# Nanobody mutations against a Thermus HxlR-type protein

A tryptophan offers its broad indole ring from a helix of the target, an HTH hxlR-type domain-containing protein from Thermus. Around it lie a few aliphatic side chains and many charged ones. All structures and binding effects described here are computed, not measured in a laboratory.

Target sequence: MGLSKGARKVLKVLARRGASEVLWALGKGSARFSDLEAVLRLSPRTLAERLRELHLMGFVDRRAYAEVPPRVEYSLTPRGKRVLEFLMELDRVVETLEEVR

Starting nanobody: QVQLQESGGGLVQAGGSLRLSCVASGRTEDLNAMVWFRQAPGKERKFVAAINGDKISYAESVKGRFTISRDNAKNTVHLQMNSLKPEDTAVYYCHSFSFNPRRDYWGKGTQVTVSS

Structure prediction before any mutation:
């Protein structure tokens, strides 16, 4: 049985430049947009696109705090945490392949 | 392989200052940002500051009091902490990562204790 259409869609999103890096960074805790900019080498436009895509997929949550000025934070949803765990295991598989080579 | 080593922690009275250092050794060319996190007892680890080339960010709770800087020649990152408050008491961790391969690197942490 091959990959479901949903799984293929997720893989396409995760393969986009910066997508997995955003998930990885948020795995370390919630962050503001500016925090992610400082941690990741992505243009603001690319970062905004990835955050929107990951939010629409249900992997990233966006929370606005009632402050002056308003503070917005991003975090992983439970589903996003599971996807990050998948990516971590994929990295292990890749590492093992290089060791055997 | 990258090793991160923090130093500069200690006990200080409120209003005082400390300067933390993090030295990176090994294959540091692949490292991305250098980041400081802190963890107070019984609480989640929280972002403090990051530096990546020209980009710098601070947690709101430390803006104006803490300054992050990087000495690329020595593979060292500093966190100058001024006007310290008891709320700043935590273990401070230096963190970095690479994307090819994807690796996380953490220091062992350095204790900062701010007495009132």

Numbering is sequential along each chain and follows no antibody scheme. At the start, the binder's CDR3 places R102 and D104 against target W24, F97 against target V39, and F99 against target E21 and L40. CDR2 meets the target between R32 and R41. Each mutant is compared with the parent sequence, meaning the best design so far.

## 1. R102K

R102K in CDR3 leaves predicted affinity about level, and is not kept. The arginine lies against target W24, hydrogen-bonds to S20 and forms a salt bridge with D91. Lysine trades these contacts for a salt bridge with target E95, while framework R45 gains hydrogen bonds to the target backbone at K28 and S30. Some contacts with target V39 and K28 disappear, so gains and losses seem to balance.

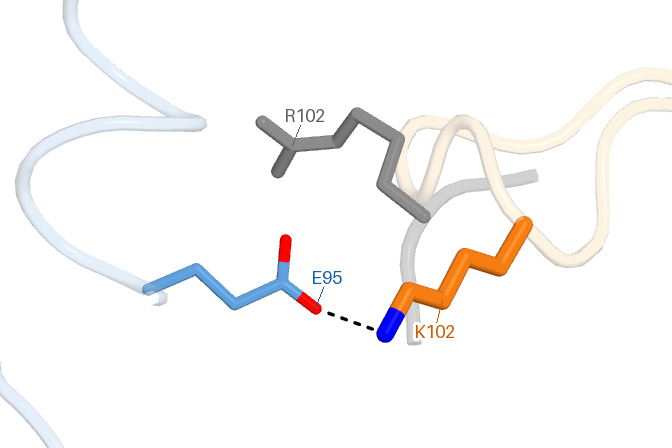
R102K near target E95, with the old binder laid onto the new pose, the old side chain gray, the new one orange and the target residue blue. Here and below, any dashes link polar atoms that lie close in one sampled model; the text follows the consensus of the predictions, so the two can differ.

## 2. N32R, Y58F, A59V, F97K

Predicted affinity falls sharply with N32R in CDR1, Y58F and A59V in CDR2, and F97K in CDR3. The mutant cannot be placed reliably on the target. In the parent sequence, F97 covers target V39, and a charged lysine would suit that nonpolar spot poorly, although the other mutations may share the blame.

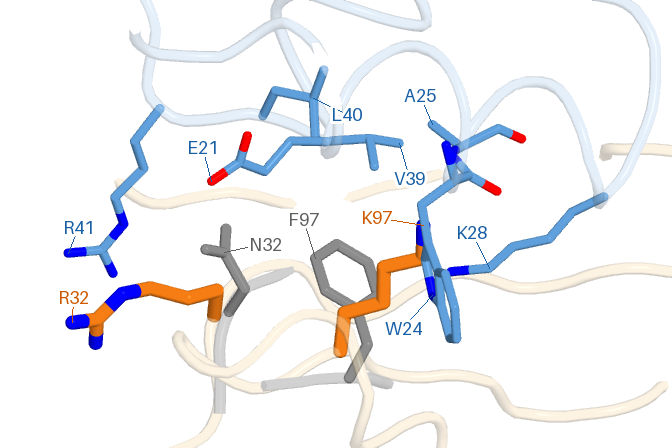
F97K and N32R, laid onto the earlier pose, with target W24, K28, V39 and R41.

## 3. R102I

The CDR3 mutant R102I is expected to be a weaker binder. Isoleucine still touches target W24, and its backbone hydrogen-bonds to target D91, but the arginine's salt bridge and its bond to target S20 are gone. Binder R103 picks up a bridge to D91, apparently without making up the loss. Since lysine is tolerated at 102, positive charge probably matters here.

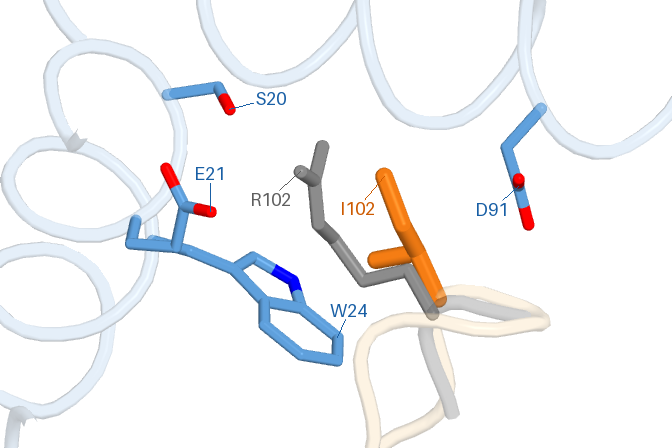
R102I with target S20, E21, W24 and D91.

## 4. N32D, I51L, Y58L, R102K

Combining N32D in CDR1, I51L and Y58L in CDR2, and R102K in CDR3 lowers predicted affinity. No dependable binding geometry emerges. Beforehand, binder N32 only grazes the target, I51 has no consistent contact, and Y58 bonds to target R32 through its backbone. R102K is neutral alone, which points to the other mutations or to the combination.

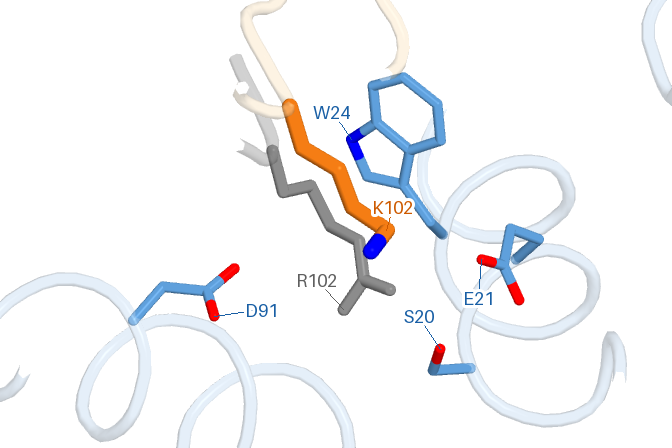
R102K with target S20, E21, W24 and D91.

## 5. A59S

With A59S in CDR2, predicted affinity is essentially unchanged, and the starting design remains the parent sequence. Alanine and serine both just brush target R32, so the added hydroxyl appears to find no useful partner. Framework F37 loses its contact with target K28 at no evident cost.

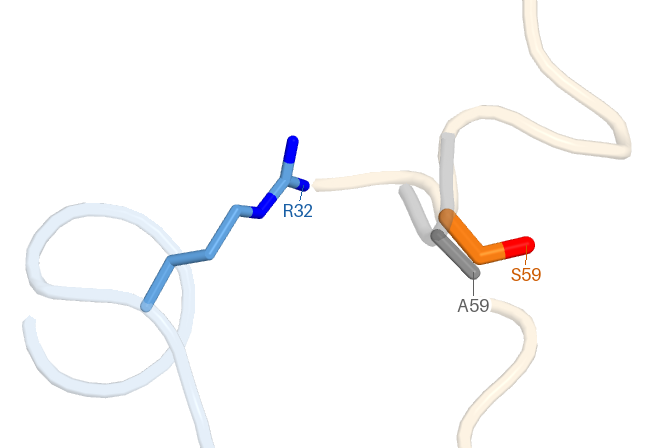
A59S with target R32.

## 6. A50G, K55H, A59L

The CDR2 mutations A50G, K55H and A59L are expected to give a much weaker binder. Its position on the target is uncertain. Histidine, being mostly uncharged, is unlikely to preserve the salt bridge from binder K55 to target E37. Glycine may also loosen the backbone near target A38 and V39, and leucine may crowd position 59, but these effects cannot be separated.

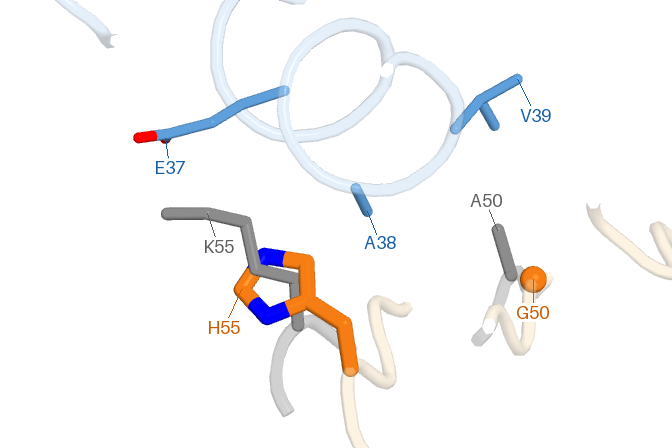
K55H and A50G with target E37, A38 and V39.

## 7. E29F, D30S, A59S, R102K

Predicted affinity rises with E29F and D30S in CDR1, A59S in CDR2 and R102K in CDR3, and this mutant becomes the parent sequence. The binder shifts on the target. As in mutant 1, K102 pairs with target E95 in place of the arginine's bridge to D91, and framework R45 bonds to the target backbone at K28 and S30. Binder S59 stays peripheral, and Y58 loses its bond to target R32.

Binder positions 29 and 30 make no lasting contact before or after, and A59S and R102K are each neutral alone. The contacts therefore do not explain the gain, which might come from altered CDR1 shape or charge.

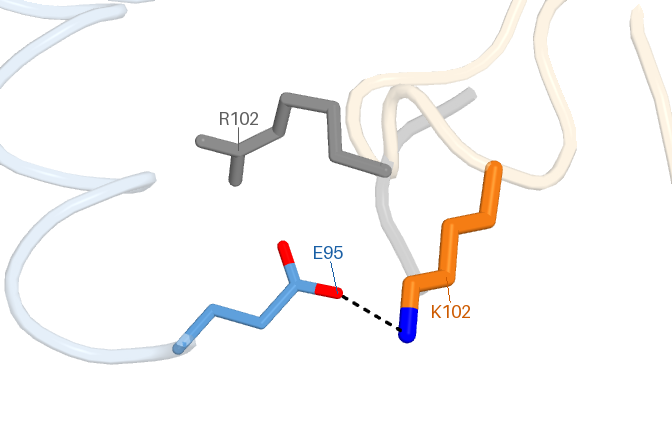
R102K near target E95, with the old binder laid onto the new pose.

## 8. A50S, S98A, P101A

A large fall in predicted affinity follows A50S in CDR2 with S98A and P101A in CDR3. Binder P101 rests against target W24, which alanine hardly reaches, and D104 also loses contact with that ring. Position 98 keeps its backbone hydrogen bond to W24, and position 50 remains marginal. Proline may hold CDR3 in shape around the tryptophan, though its role is not isolated.

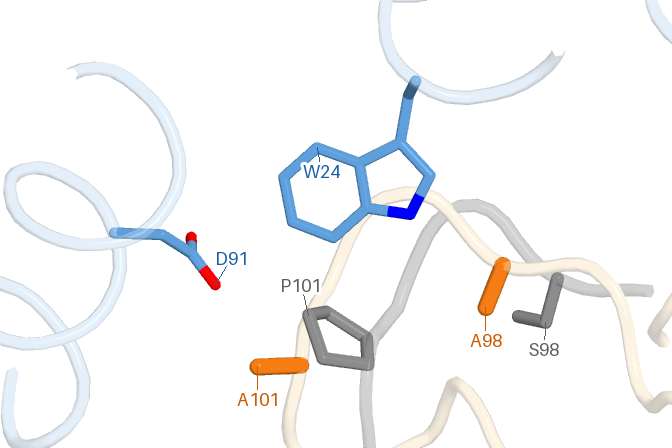
P101A and S98A with target W24 and D91.

## 9. H95Q, F97W, D104T

Changing CDR3 by H95Q, F97W and D104T makes predicted affinity fall steeply. The modelled complex is too uncertain to supply new contacts. All three original residues touch target K28, with D104 forming a salt bridge, and F97 also fits against target W24, A25 and V39. Threonine removes the complementary charge, and tryptophan may be too large for the space.

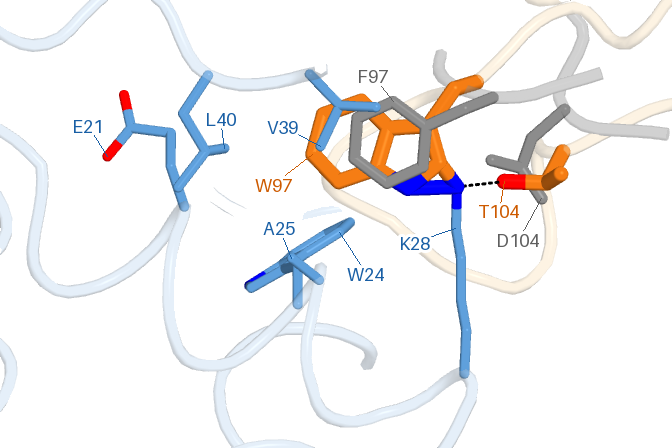
F97W and D104T with target W24, A25, K28 and V39.

## 10. S57N

S57N in CDR2 is expected to bind about as well as the parent sequence, and is not carried forward. Serine hydrogen-bonds to target D35 and the backbone of target S34. Asparagine keeps the D35 bond and exchanges the other for close contact with target S34 and A38, apparently an even trade.

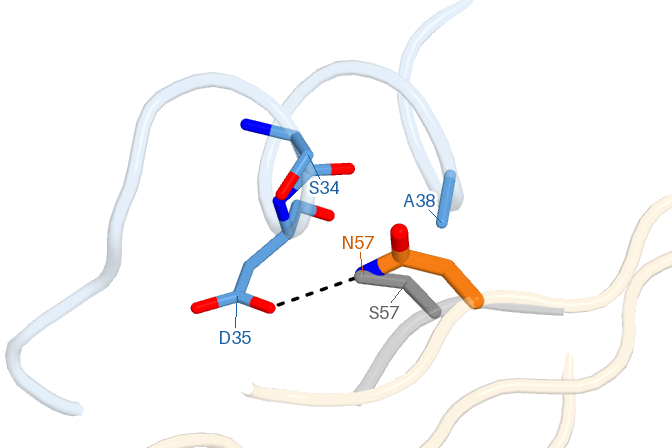
S57N with target S34, D35 and A38.

## 11. F99G

On its own, F99G in CDR3 is expected to make a far weaker binder. The phenyl ring lies against target E21, W24 and L40, whereas glycine only skims W24. Neighboring binder S98 also loses its backbone hydrogen bond to the tryptophan. Lost nonpolar surface and a more flexible loop probably outweigh the new contacts that binder A33 and F97 make with target V39 and L40.

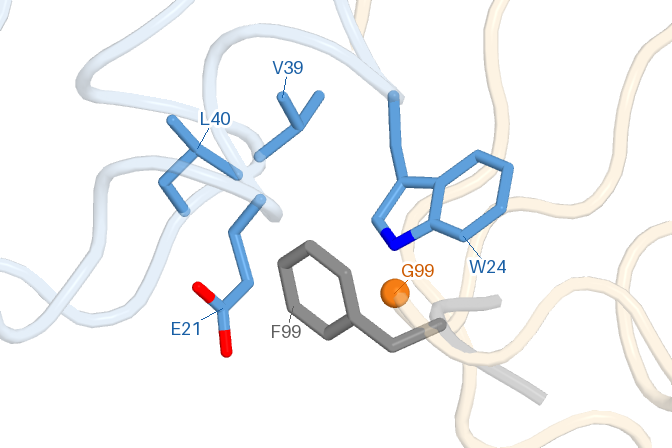
F99G with target E21, W24, V39 and L40.

## 12. K55V

Predicted affinity falls with K55V in CDR2. In the current pose, lysine makes only glancing contact with target E37, A38 and L40, while valine settles against A38, so the contacts alone do not account for the result. One possibility is that lysine is attracted to acidic E37 even without a steady salt bridge.

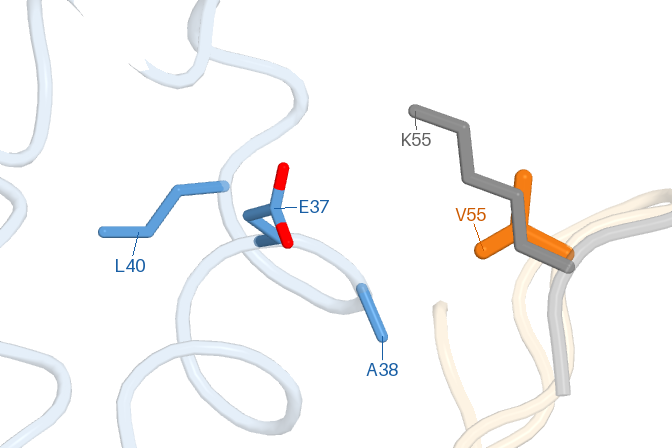
K55V with target E37, A38 and L40.

## 13. A33L, V35Q, S57R, S98L

A much weaker binder is expected from A33L and V35Q in CDR1, S57R in CDR2 and S98L in CDR3. No trustworthy pose is found. Every replacement is larger: binder 33 and 35 sit near target V39, S57 bonds to target S34 and D35, and the S98 backbone bonds to target W24. Crowding at any of these sites could be responsible.

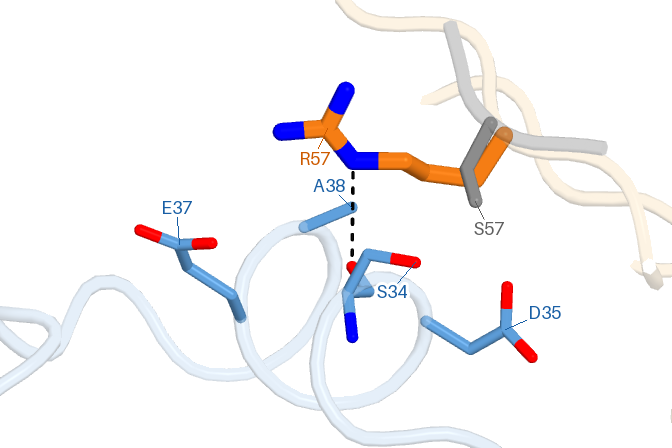
S57R with target S34, D35, E37 and A38.

## 14. S59T, F97L, K102I, D104S

With S59T in CDR2 and F97L, K102I and D104S in CDR3, predicted affinity falls a long way. The mutant's placement is unresolved. It lacks the charges that pair binder K102 with target E95 and binder D104 with target K28, as well as the aromatic ring at 97. The outcome agrees with mutant 3, which also has isoleucine at 102, but singles out no mutation.

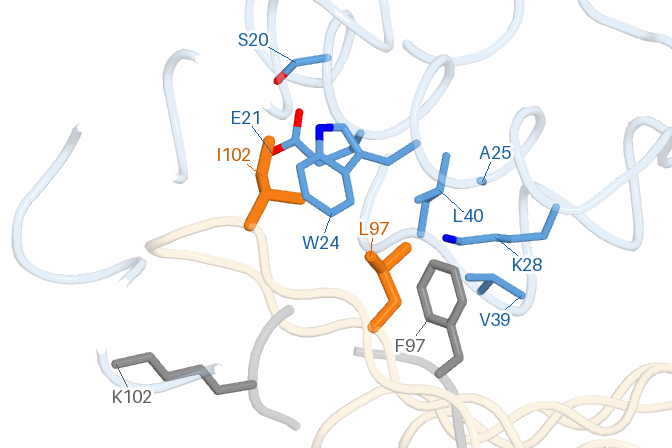
F97L and K102I with target W24, A25, K28 and V39.

## 15. F99L

F99L in CDR3 is expected to give a stronger binder, and it enters the parent sequence. Leucine retains the contact with target E21 but gives up those with W24 and L40. Meanwhile binder F97 reaches target L40, and binder A33 meets target V39. Those gains also appear with glycine, so they cannot be the whole explanation. Unlike glycine, leucine preserves the S98 backbone bond to target W24, suggesting that it supports the loop while leaving its neighbors room to settle.

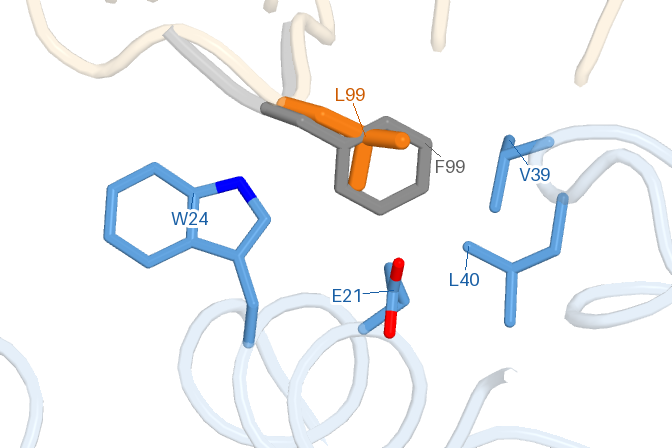
F99L with target E21, W24, V39 and L40.

## 16. S57G, Y58D, D104E

Together, S57G and Y58D in CDR2 and D104E in CDR3 raise predicted affinity, and all are carried forward. Glycine gives up the serine's hydrogen bonds, but the backbone of binder D58 now bonds to target S34. E104 keeps the aspartate's contact with target W24 and its salt bridge with target K28.

In the framework, E44 gains a salt bridge with target K81, and K46 and F47 close onto target S30 and G29, while E60 loses contact with target R32. Smaller CDR2 side chains may let the framework sit closer, though no single mutation can take the credit.

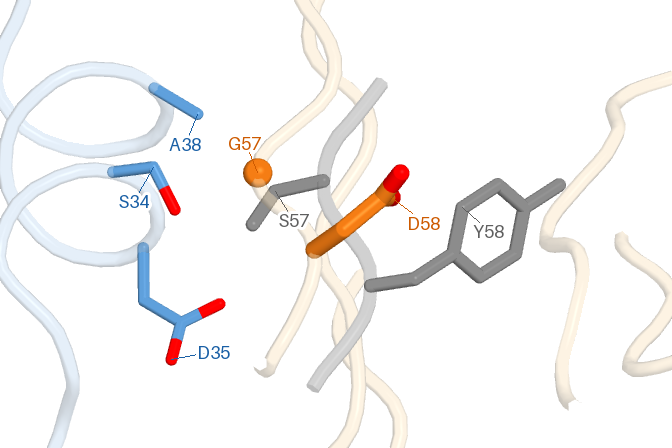
S57G and Y58D with target S34, D35 and A38.

## 17. A33F, G53E, F97M, S98R

Predicted affinity falls when A33F in CDR1 and G53E in CDR2 accompany F97M and S98R in CDR3. Binder E53 gains a salt bridge with target R41, and F33 still touches target V39. However, M97 loses target W24 and L40 while picking up K28, and R98 loses the backbone bond to W24. Binder N52 and K55 also lose contacts. A poorer fit around the tryptophan may outweigh the new charge pair.

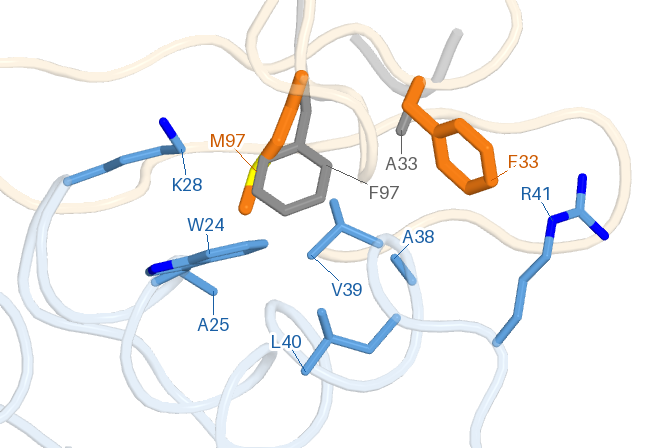
F97M and A33F with target W24, A25, K28, V39 and L40.

## 18. G57S, D58Y, S59A

G57S, D58Y and S59A restore the starting CDR2, and the mutant is expected to be a weaker binder than the parent sequence. Binder S57 again hydrogen-bonds to target D35, and Y58 and E60 re-engage target R32. That arginine now lies near the like charge of binder K63, and the framework contacts gained in mutant 16 vanish. Because E104 is still present, those contacts appear to depend on the CDR2 residues as a group.

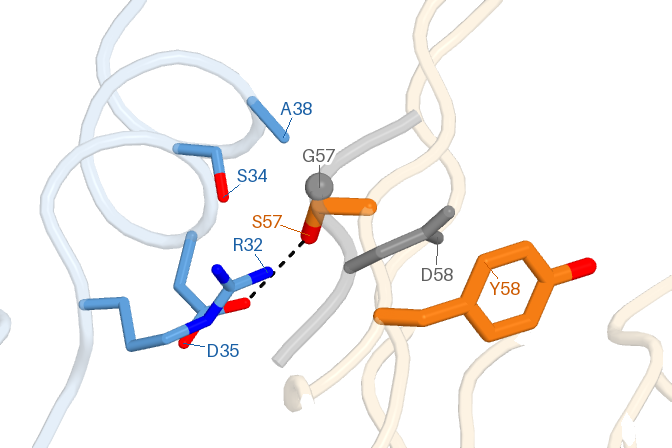
D58Y and G57S with target R32, S34, D35 and A38.

## What the predictions favor

Mutant 16 is the best design overall, with a confidently modelled interface and predicted affinity far above that of the start. It carries E29F, D30S, S57G, Y58D, A59S, F99L, R102K and D104E.

Final sequence: QVQLQESGGGLVQAGGSLRLSCVASGRTFSLNAMVWFRQAPGKERKFVAAINGDKIGDSESVKGRFTISRDNAKNTVHLQMNSLKPEDTAVYYCHSFSLNPKREYWGKGTQVTVSS

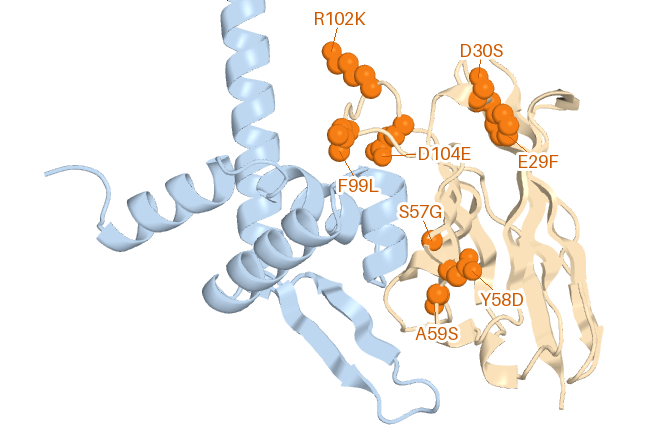
The final complex, with the target pale blue, the binder pale orange and side chains that differ from the start as orange spheres.

The predictions favor a CDR3 that surrounds target W24 with F97, P101, E104 and the backbone of S98, with F97 also covering target A25, V39 and L40. Every mutant altering 97, 98 or 101 loses predicted affinity, though always alongside other mutations. Single mutations give firmer evidence: leucine is preferred to phenylalanine at 99, arginine or lysine to isoleucine at 102, and lysine to valine at 55.

Around this core, the favored designs pair an acid at 104 with target K28 and a base at 102 with target E95. They combine compact G57, D58 and S59 with framework residues 44 to 47 lying against target K81 and the loop around target S30. The changes to avoid, as modelled, are glycine at 99, loss of the CDR3 charges, and several bulky replacements at once where small residues face the target.